A tryptophan in a surface loop is the most distinctive residue of this site on the target, a redoxin domain-containing protein from Psychrosphaera. The binder is a nanobody, numbered sequentially along its chain. All structures and outcomes here come from computational predictions of the interface, and none is measured.

Target: MLKNIAGQALAFFLLFQLISWIREIPLLDTDSQVPAFQLSTINGDSINVDALEGKPTILFFWAPWCSVCKVSMPNLQSFYEDNHDKVNVVSIALSYGSKDEVEQIIADKALTFTTALGNDTTAKDFRIQGFPTYYVLDGEGKVHAKSMGYSSELGMAVRTLTL

Starting nanobody: QVQLQESGGGLVQPGGSLRLSCAASGSFTSFHDLGWYRQAPGKQRELVAAIYVDGSTKYADSVKGRFTISRDNAKNTVYLQMNSLKPEDTAVYYCTAINELEGARYWGQGTQVTVSS

Structure prediction before any mutation:
């Protein structure tokens, strides 16, 4: 009984890993340099790729209508609270109807990491295929890891472990 | 691909009414959020009204009591009934839909509503 449960769990894990790998193929290539960007934050500041150099970064892409994003963002917040000295955390909002919708989500979930307002060019340049999507960048702005779908704090920790 | 086509815009006097329609290619039953946004010259796009799959609705405070959103799944159409129109309602009105399976948002090209005497 326990061997069958463990075997089933391993089979589901391996299947999930394969599906995740297939979904990640259209994303930016590992070890490639991320595209240049310059975006306004919800606070009115500007952020660009140069501001992120020197530290690893999570770039987290989300949409206000995305339910999986909204359950993943508390995990991103927890990761940020534990790791902000070592890892930049930047969320990039896409596919929003208005800036107010983005601000409402940030306020409702008490999110304190940087949030930038992206656009269709941002989505295209980063090859965003669905939400949520995040890239882990090394200190030189190269893609170290990527993920699409529900985002756990453990998954973020594992993807940043060797940086 | 989903295409959204708005109609029903035009010029109307203050206090008048208009009914906007938005017809979609494909079935609305696969969309989670349907809605109307508007953008006046020099202003940011703002929510006007949304209708969700469970039938619940959301309205901007500036239009509550005057505008009504509805959907007709048989006609593959979402409507915005606009009553007691004011010059401040002058804008381009955009239909939007979110396809929950594709994880994508679609926009119509917009229809002009002008409220002027």
């Amino acid at each position: 009984m326990l061997k069958n449960i463990a075997g089933q769990a391993l089979a589901f894990f391996l299947l999930f890993q394969l599906i995740s790998w297939i979904r990640e193929i259209p994303l930016l290539d590992t070890d490639s340099q991320v595209p240049a960007f310059q975006l306004s934050t919800i606070n009115g500041d500007s952020i660009n790729v140069d501001a992120l150099e020197g530290k690893p970064t999570i770039l987290f892409f989300w949409a206000p209508w995305c339910s999986v994003c909204k359950v993943s963002m508390p995990n991103l917040q927890s990761f940020y609270e534990d790791n902000h000295d070592k890892v930049n955390v930047v969320s990039i909002a896409l596919s929003y109807g208005s800036k107010d919708e983005v601000e409402q989500i940030i306020a409702d979930k008490a999110l304190t990491f940087t949030t930038a307002l992206g656009n269709d060019t941002t989505a295209k340049d980063f090859r965003i295929q669905g939400f949520p999507t995040y890239y882990v960048l090394d200190g030189e702005g190269k893609v170290h890891a990527k993920s699409m779908g529900y985002s756990s704090e453990l998954g973020m920790a594992v993807r940043t472990l060797t940086l | 691909q989903v295409q959204l086509q708005e109609s029903g815009g035009g010029l109307v006097q203050p206090g008048g009414s208009l009914r906007l329609s938005c017809a979609a290619s494909g079935s609305f039953t696969s969309f989670h959020d349907l809605g109307w946004y508007r953008q006046a010259p020099g202003k940011q796009r703002e929510l006007v009204a949304a209708i969700y799959v469970d039938g619940s609705t959301k309205y901007a405070d500036s239009v509550k009591g005057r505008f009504t959103i509805s959907r007709d799944n048989a006609k593959n159409t979402v409507y915005l009934q606009m009553n007691s129109l004011k010059p401040e309602d002058t804008a381009v009105y955009y239909c939007t839909a979110i396809n929950e399976l594709e994880g994508a948002r679609y926009w119509g090209q917009g229809t002009q509503v002008t409220v002027s005497s």

That tryptophan, the target's Trp65, lies against the binder's Ile98 in CDR3. Binder Arg105, also in CDR3, hydrogen-bonds to the backbone of target Ser95. From the framework, Tyr37 and Trp107 rest on target Gly97, Arg45 hydrogen-bonds to its backbone, and Tyr37 also packs against and hydrogen-bonds to target Glu101. Each mutant is built from, and compared with, the current lead.

## Positions 99 and 103

Q: What do N99S and G103R, both in CDR3, do to the starting design?

A: The pair is predicted to be advantageous and becomes the current lead. Neither asparagine nor serine at 99 has a steady contact. Gly103 grazes target Trp65 and Phe131, while Arg103 grazes Trp65 and Gly130. Such faint contacts do not explain the gain, and neither substitution can be credited alone.

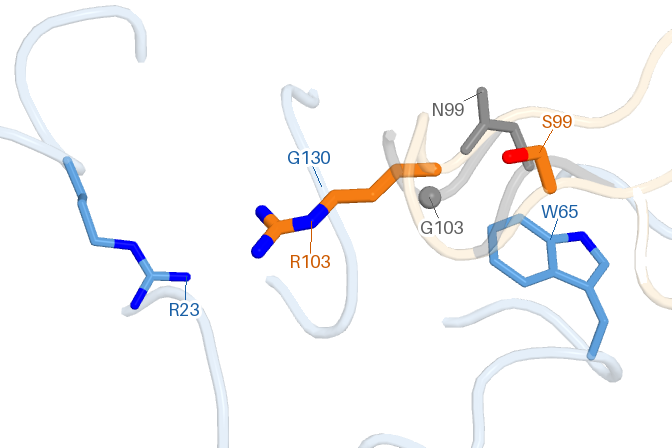
G103R and N99S near target Arg23, Trp65 and Gly130, with old side chains gray, new ones orange and target residues blue. Throughout, dashed lines are the polar contacts of just the one model drawn; a bond that most other predictions lack is treated as absent in the text.

## Position 103

Q: What happens with R103S?

A: This mutant is predicted to bind better and takes over as lead. Ser103 keeps the light touch on target Trp65 and Gly130 and also brushes Gln129 and Phe131. A small polar side chain may settle beside this loop more easily than a long, charged one.

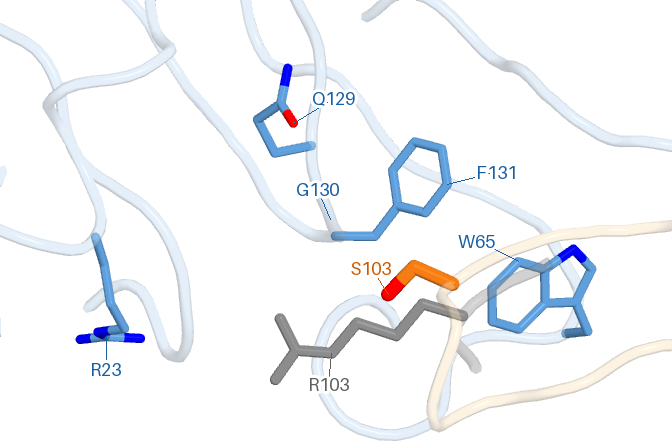
R103S with target Trp65, Gln129, Gly130 and Phe131.

## Positions 103 and 104

Q: How do S103T and A104D fare in CDR3?

A: They are predicted to be severely damaging, so the lead stays. Thr103 packs against target Gly130 and Phe131 and forms a backbone hydrogen bond with Ser95, while binder Arg105 gains packing on Tyr96 and Gly97. However, Ala104, which skimmed Trp65, becomes an aspartate close to target Asp120. Repulsion between these negative charges may outweigh the added contacts, though the pairing leaves the cause open.

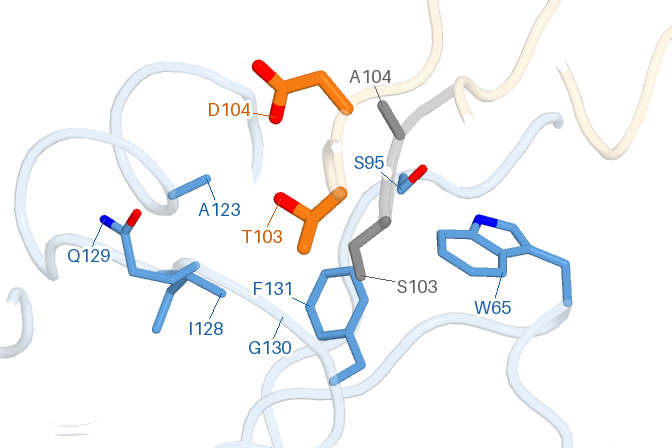
S103T and A104D with target Trp65, Ser95, Gly130 and Phe131.

## Positions 30 and 32

Q: What follows from S30D and H32D in CDR1?

A: The substitutions are predicted to boost binding, and both are carried forward. Neither position holds a steady contact before or after. Elsewhere, binder Glu100 gains a hydrogen bond to target Ser67, whose hydroxyl suits a carboxylate, while Tyr37 loses its hold on target Glu101. The benefit may be indirect, through a shift in how the binder sits.

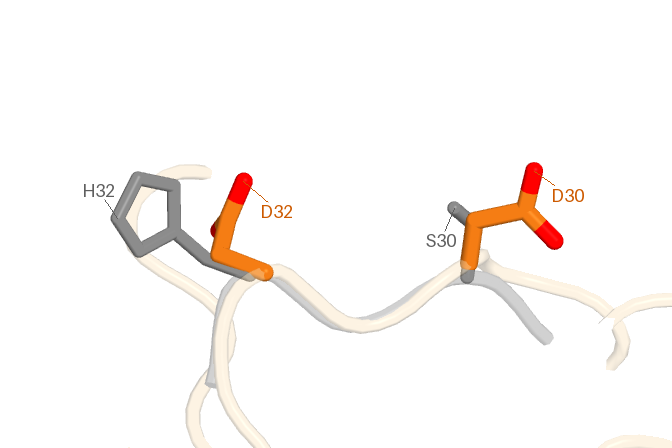
S30D and H32D, with no target residue close enough to draw.

## Positions 100 and 103

Q: What is the effect of E100N with S103G in CDR3?

A: The combination is predicted to diminish binding sharply and is dropped. Glu100 packs against target Trp65 and hydrogen-bonds to Ser67, whereas the shorter, uncharged Asn100 only grazes Trp65. Gly103 gives up serine's light contact with target Gln129, Gly130 and Phe131. Either loss could matter, and the return of binder Tyr37 to Glu101 does not compensate.

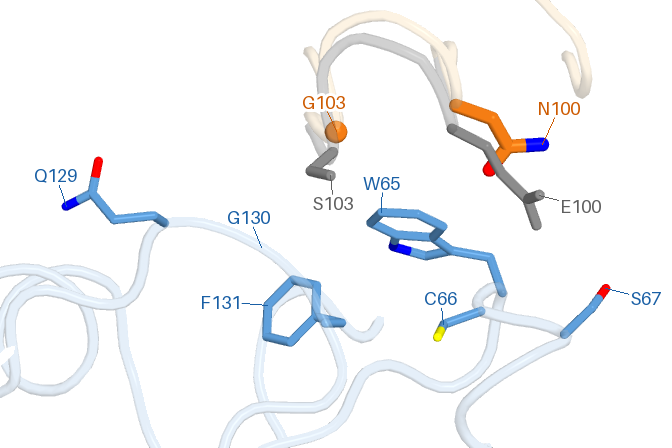
E100N and S103G with target Trp65, Ser67, Gln129, Gly130 and Phe131.

## Positions 32 and 103

Q: And if S103G is paired with D32N in CDR1?

A: This mutant is predicted to bind worse, leaving the lead in place. Position 32 still has no steady contact. Gly103 brushes target Trp65 and Phe131 but loses Gln129 and Gly130, and binder Tyr37 again regains Glu101. Glu100 is retained and the setback is milder than the previous one, which suggests, without proving, that the glutamate matters.

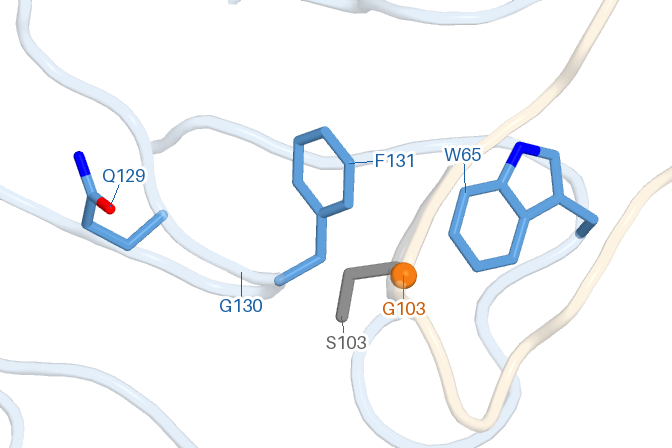
S103G with target Trp65, Gln129, Gly130 and Phe131.

## Position 28

Q: What does F28I do in CDR1?

A: It is predicted to be neutral and is not adopted. Neither hydrophobic side chain has a steady contact with the target. Binder Tyr37 recovers its hydrogen bond to target Glu101, with no clear benefit.

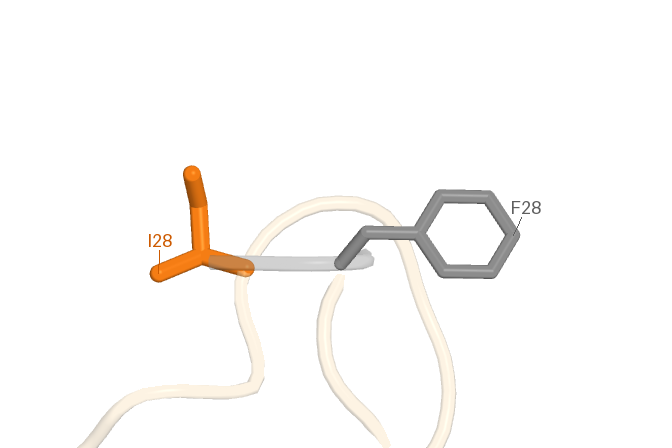
F28I, with no target residue close enough to draw.

## Positions 98 and 105

Q: How does the lead respond to I98V and R105F in CDR3?

A: The pair is predicted to be highly deleterious and is discarded. In the lead, Ile98 packs against target Trp65, and Arg105 combines its Ser95 backbone bond with a salt bridge to target Glu101. Valine shortens the first side chain, and phenylalanine can make neither polar interaction. The mutant has no reliable predicted placement, so its contacts are unknown.

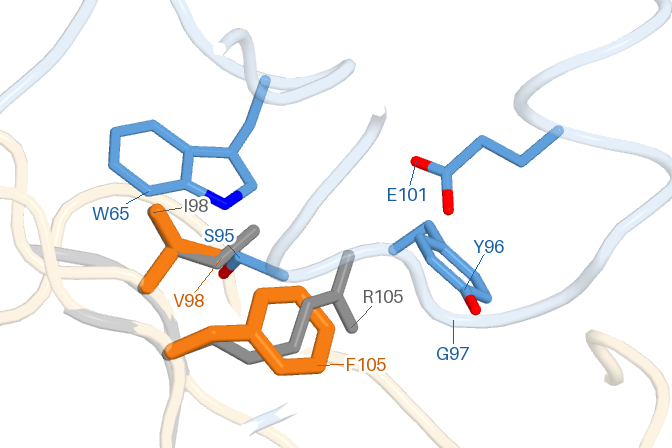
R105F and I98V on the earlier design's pose, with target Trp65, Ser95 and Glu101.

## Positions 98 and 100

Q: What comes of I98L with E100N in CDR3?

A: This mutant is predicted to bind far worse, so the lead stands. No trustworthy arrangement of the complex emerges. Both original residues lie against target Trp65. Leucine branches differently from isoleucine, and asparagine has already missed the Ser67 bond once, so either could be responsible.

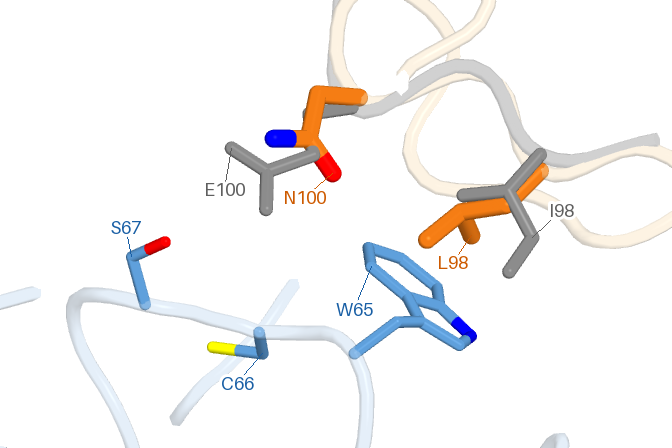
E100N and I98L on the earlier design's pose, with target Trp65, Cys66 and Ser67.

## Positions 104 and 105

Q: What about A104N and R105I in CDR3?

A: They are predicted to be very damaging and are set aside. The mutant cannot be positioned with confidence. Ala104 only skims target Trp65, so the likelier cause is isoleucine's inability to replace arginine's bonds to Ser95 and Glu101, although the bulkier Asn104 may contribute.

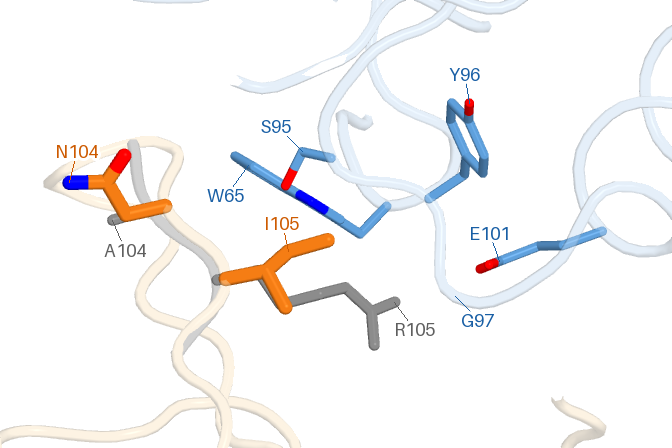
R105I and A104N on the earlier design's pose, with target Trp65, Ser95 and Glu101.

## Positions 33 and 53

Q: What do D33E in CDR1 and V53R in CDR2 bring?

A: Together they are predicted to be beneficial, giving a new lead. Neither position contacts the target steadily, before or after. Binder Tyr37 regains its packing and hydrogen bond with target Glu101, but these also return in mutants that fare worse, so the contacts do not fully explain the gain.

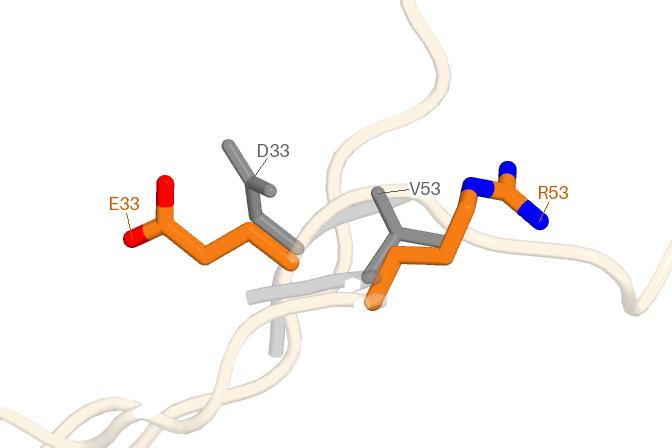
D33E and V53R, with no target residue close enough to draw.

## Positions 103 and 105

Q: How do S103Y and R105T play out in CDR3?

A: They are predicted to diminish binding greatly and are not kept. The binder's placement becomes uncertain. Tyrosine may crowd the target loop from Gln129 to Phe131 that serine brushes, while threonine lacks the reach and charge that arginine offers Ser95 and Glu101.

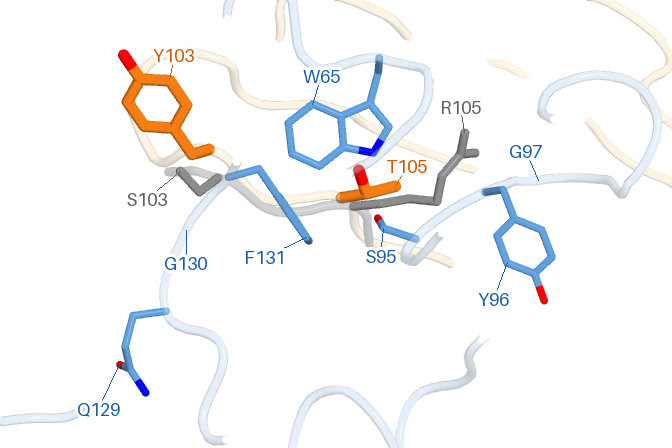
R105T and S103Y on the earlier design's pose, with target Trp65, Ser95, Gln129, Gly130 and Phe131.

## Positions 100 and 105

Q: What results from E100P and R105V in CDR3?

A: The pair is predicted to be strongly deleterious, and the lead is unchanged. No dependable binding geometry appears. Proline cannot make glutamate's bond to target Ser67 and may distort the loop, while valine cannot bond to Ser95 or Glu101 as arginine does.

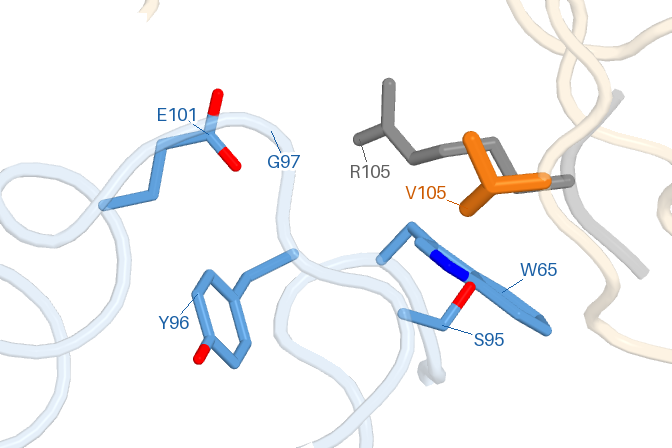
R105V on the earlier design's pose, with target Trp65, Ser95 and Glu101.

## Positions 98 and 105 again

Q: How do I98Y and R105S compare with the lead?

A: This mutant is predicted to bind much worse and is dropped. Its position on the target is unresolved. Tyrosine may be too large for isoleucine's place against target Trp65, and serine cannot form the salt bridge to Glu101.

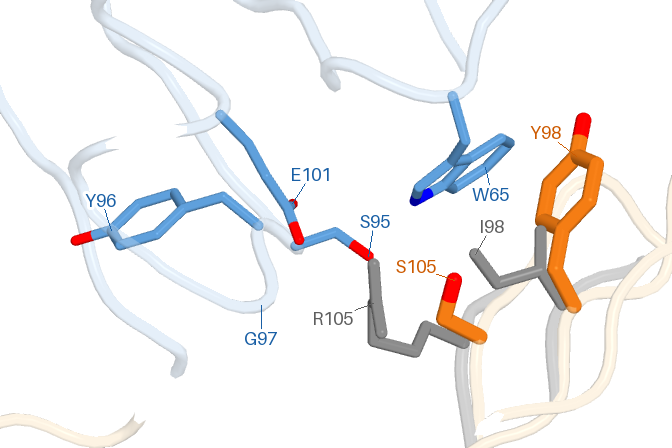
R105S and I98Y on the earlier design's pose, with target Trp65, Ser95 and Glu101.

## Positions 28 and 29

Q: What happens when T29S joins F28I in CDR1?

A: The pair is predicted to be tolerated, with no clear gain, and the lead stays. Both positions remain without steady contacts. Binder Glu100 adds a hydrogen bond to the backbone of target Ser67, to little apparent effect.

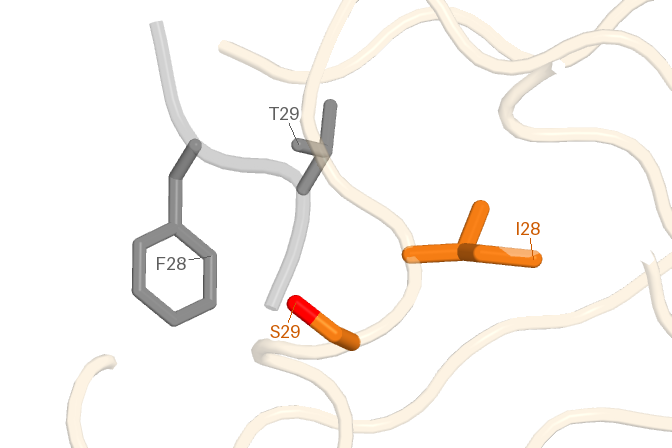
F28I and T29S, with the old binder laid onto the new pose and no target residue close enough to draw.

## Position 98

Q: What does I98W do on its own in CDR3?

A: It is predicted to be severely damaging and is not adopted. This substitution alone is enough to leave the complex without a credible placement. Isoleucine packs against target Trp65, and a second bulky indole probably does not fit there. The valine, leucine and tyrosine mutants also fare badly, so exact shape may matter more than hydrophobicity, though each of those carries another substitution.

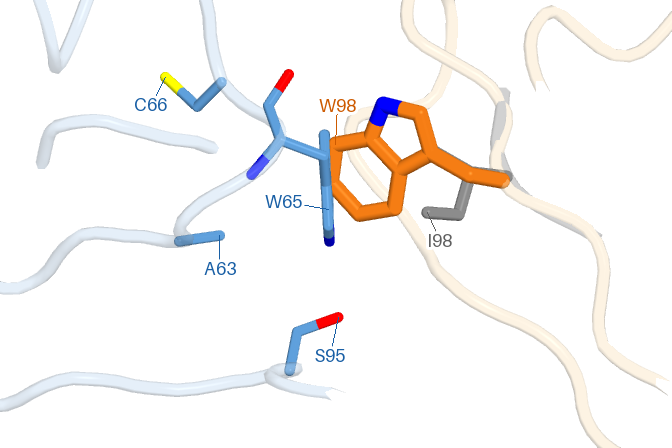
I98W on the earlier design's pose, with target Ala63, Trp65, Cys66 and Ser95.

## What this target wants

The best design overall is the lead formed by D33E and V53R, which also carries S30D, H32D, N99S and G103S. It is predicted to bind far better than the start, with a confidently modelled interface.

Final nanobody: QVQLQESGGGLVQPGGSLRLSCAASGSFTDFDELGWYRQAPGKQRELVAAIYRDGSTKYADSVKGRFTISRDNAKNTVYLQMNSLKPEDTAVYYCTAISELESARYWGQGTQVTVSS

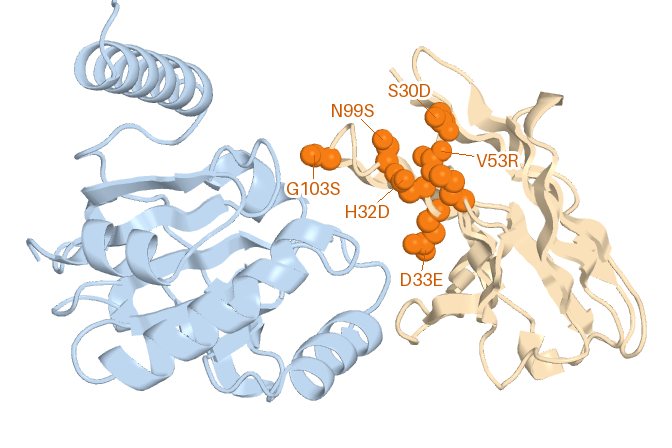
The final complex, with the target pale blue, the binder pale orange and side chains that differ from the start as orange spheres.

The predictions favor isoleucine at binder position 98 against target Trp65, glutamate at 100 to pack on that ring and hydrogen-bond to Ser67, and arginine at 105 to engage the Ser95 backbone and Glu101. Positions 100 and 105 are only ever changed alongside another, so their importance is inferred. Framework Tyr37, Arg45 and Trp107 hold target Gly97, with Tyr37 also reaching Glu101, though no mutant replaces them.

Small residues appear to suit 103 and 104, with serine predicted to beat arginine at 103. The predicted gains from CDR1 and CDR2 come in pairs and without steady direct contacts. The predictions argue against bulk at 98 and, less conclusively, against removing the charge at 100 or 105 or placing an acid at 104 near target Asp120.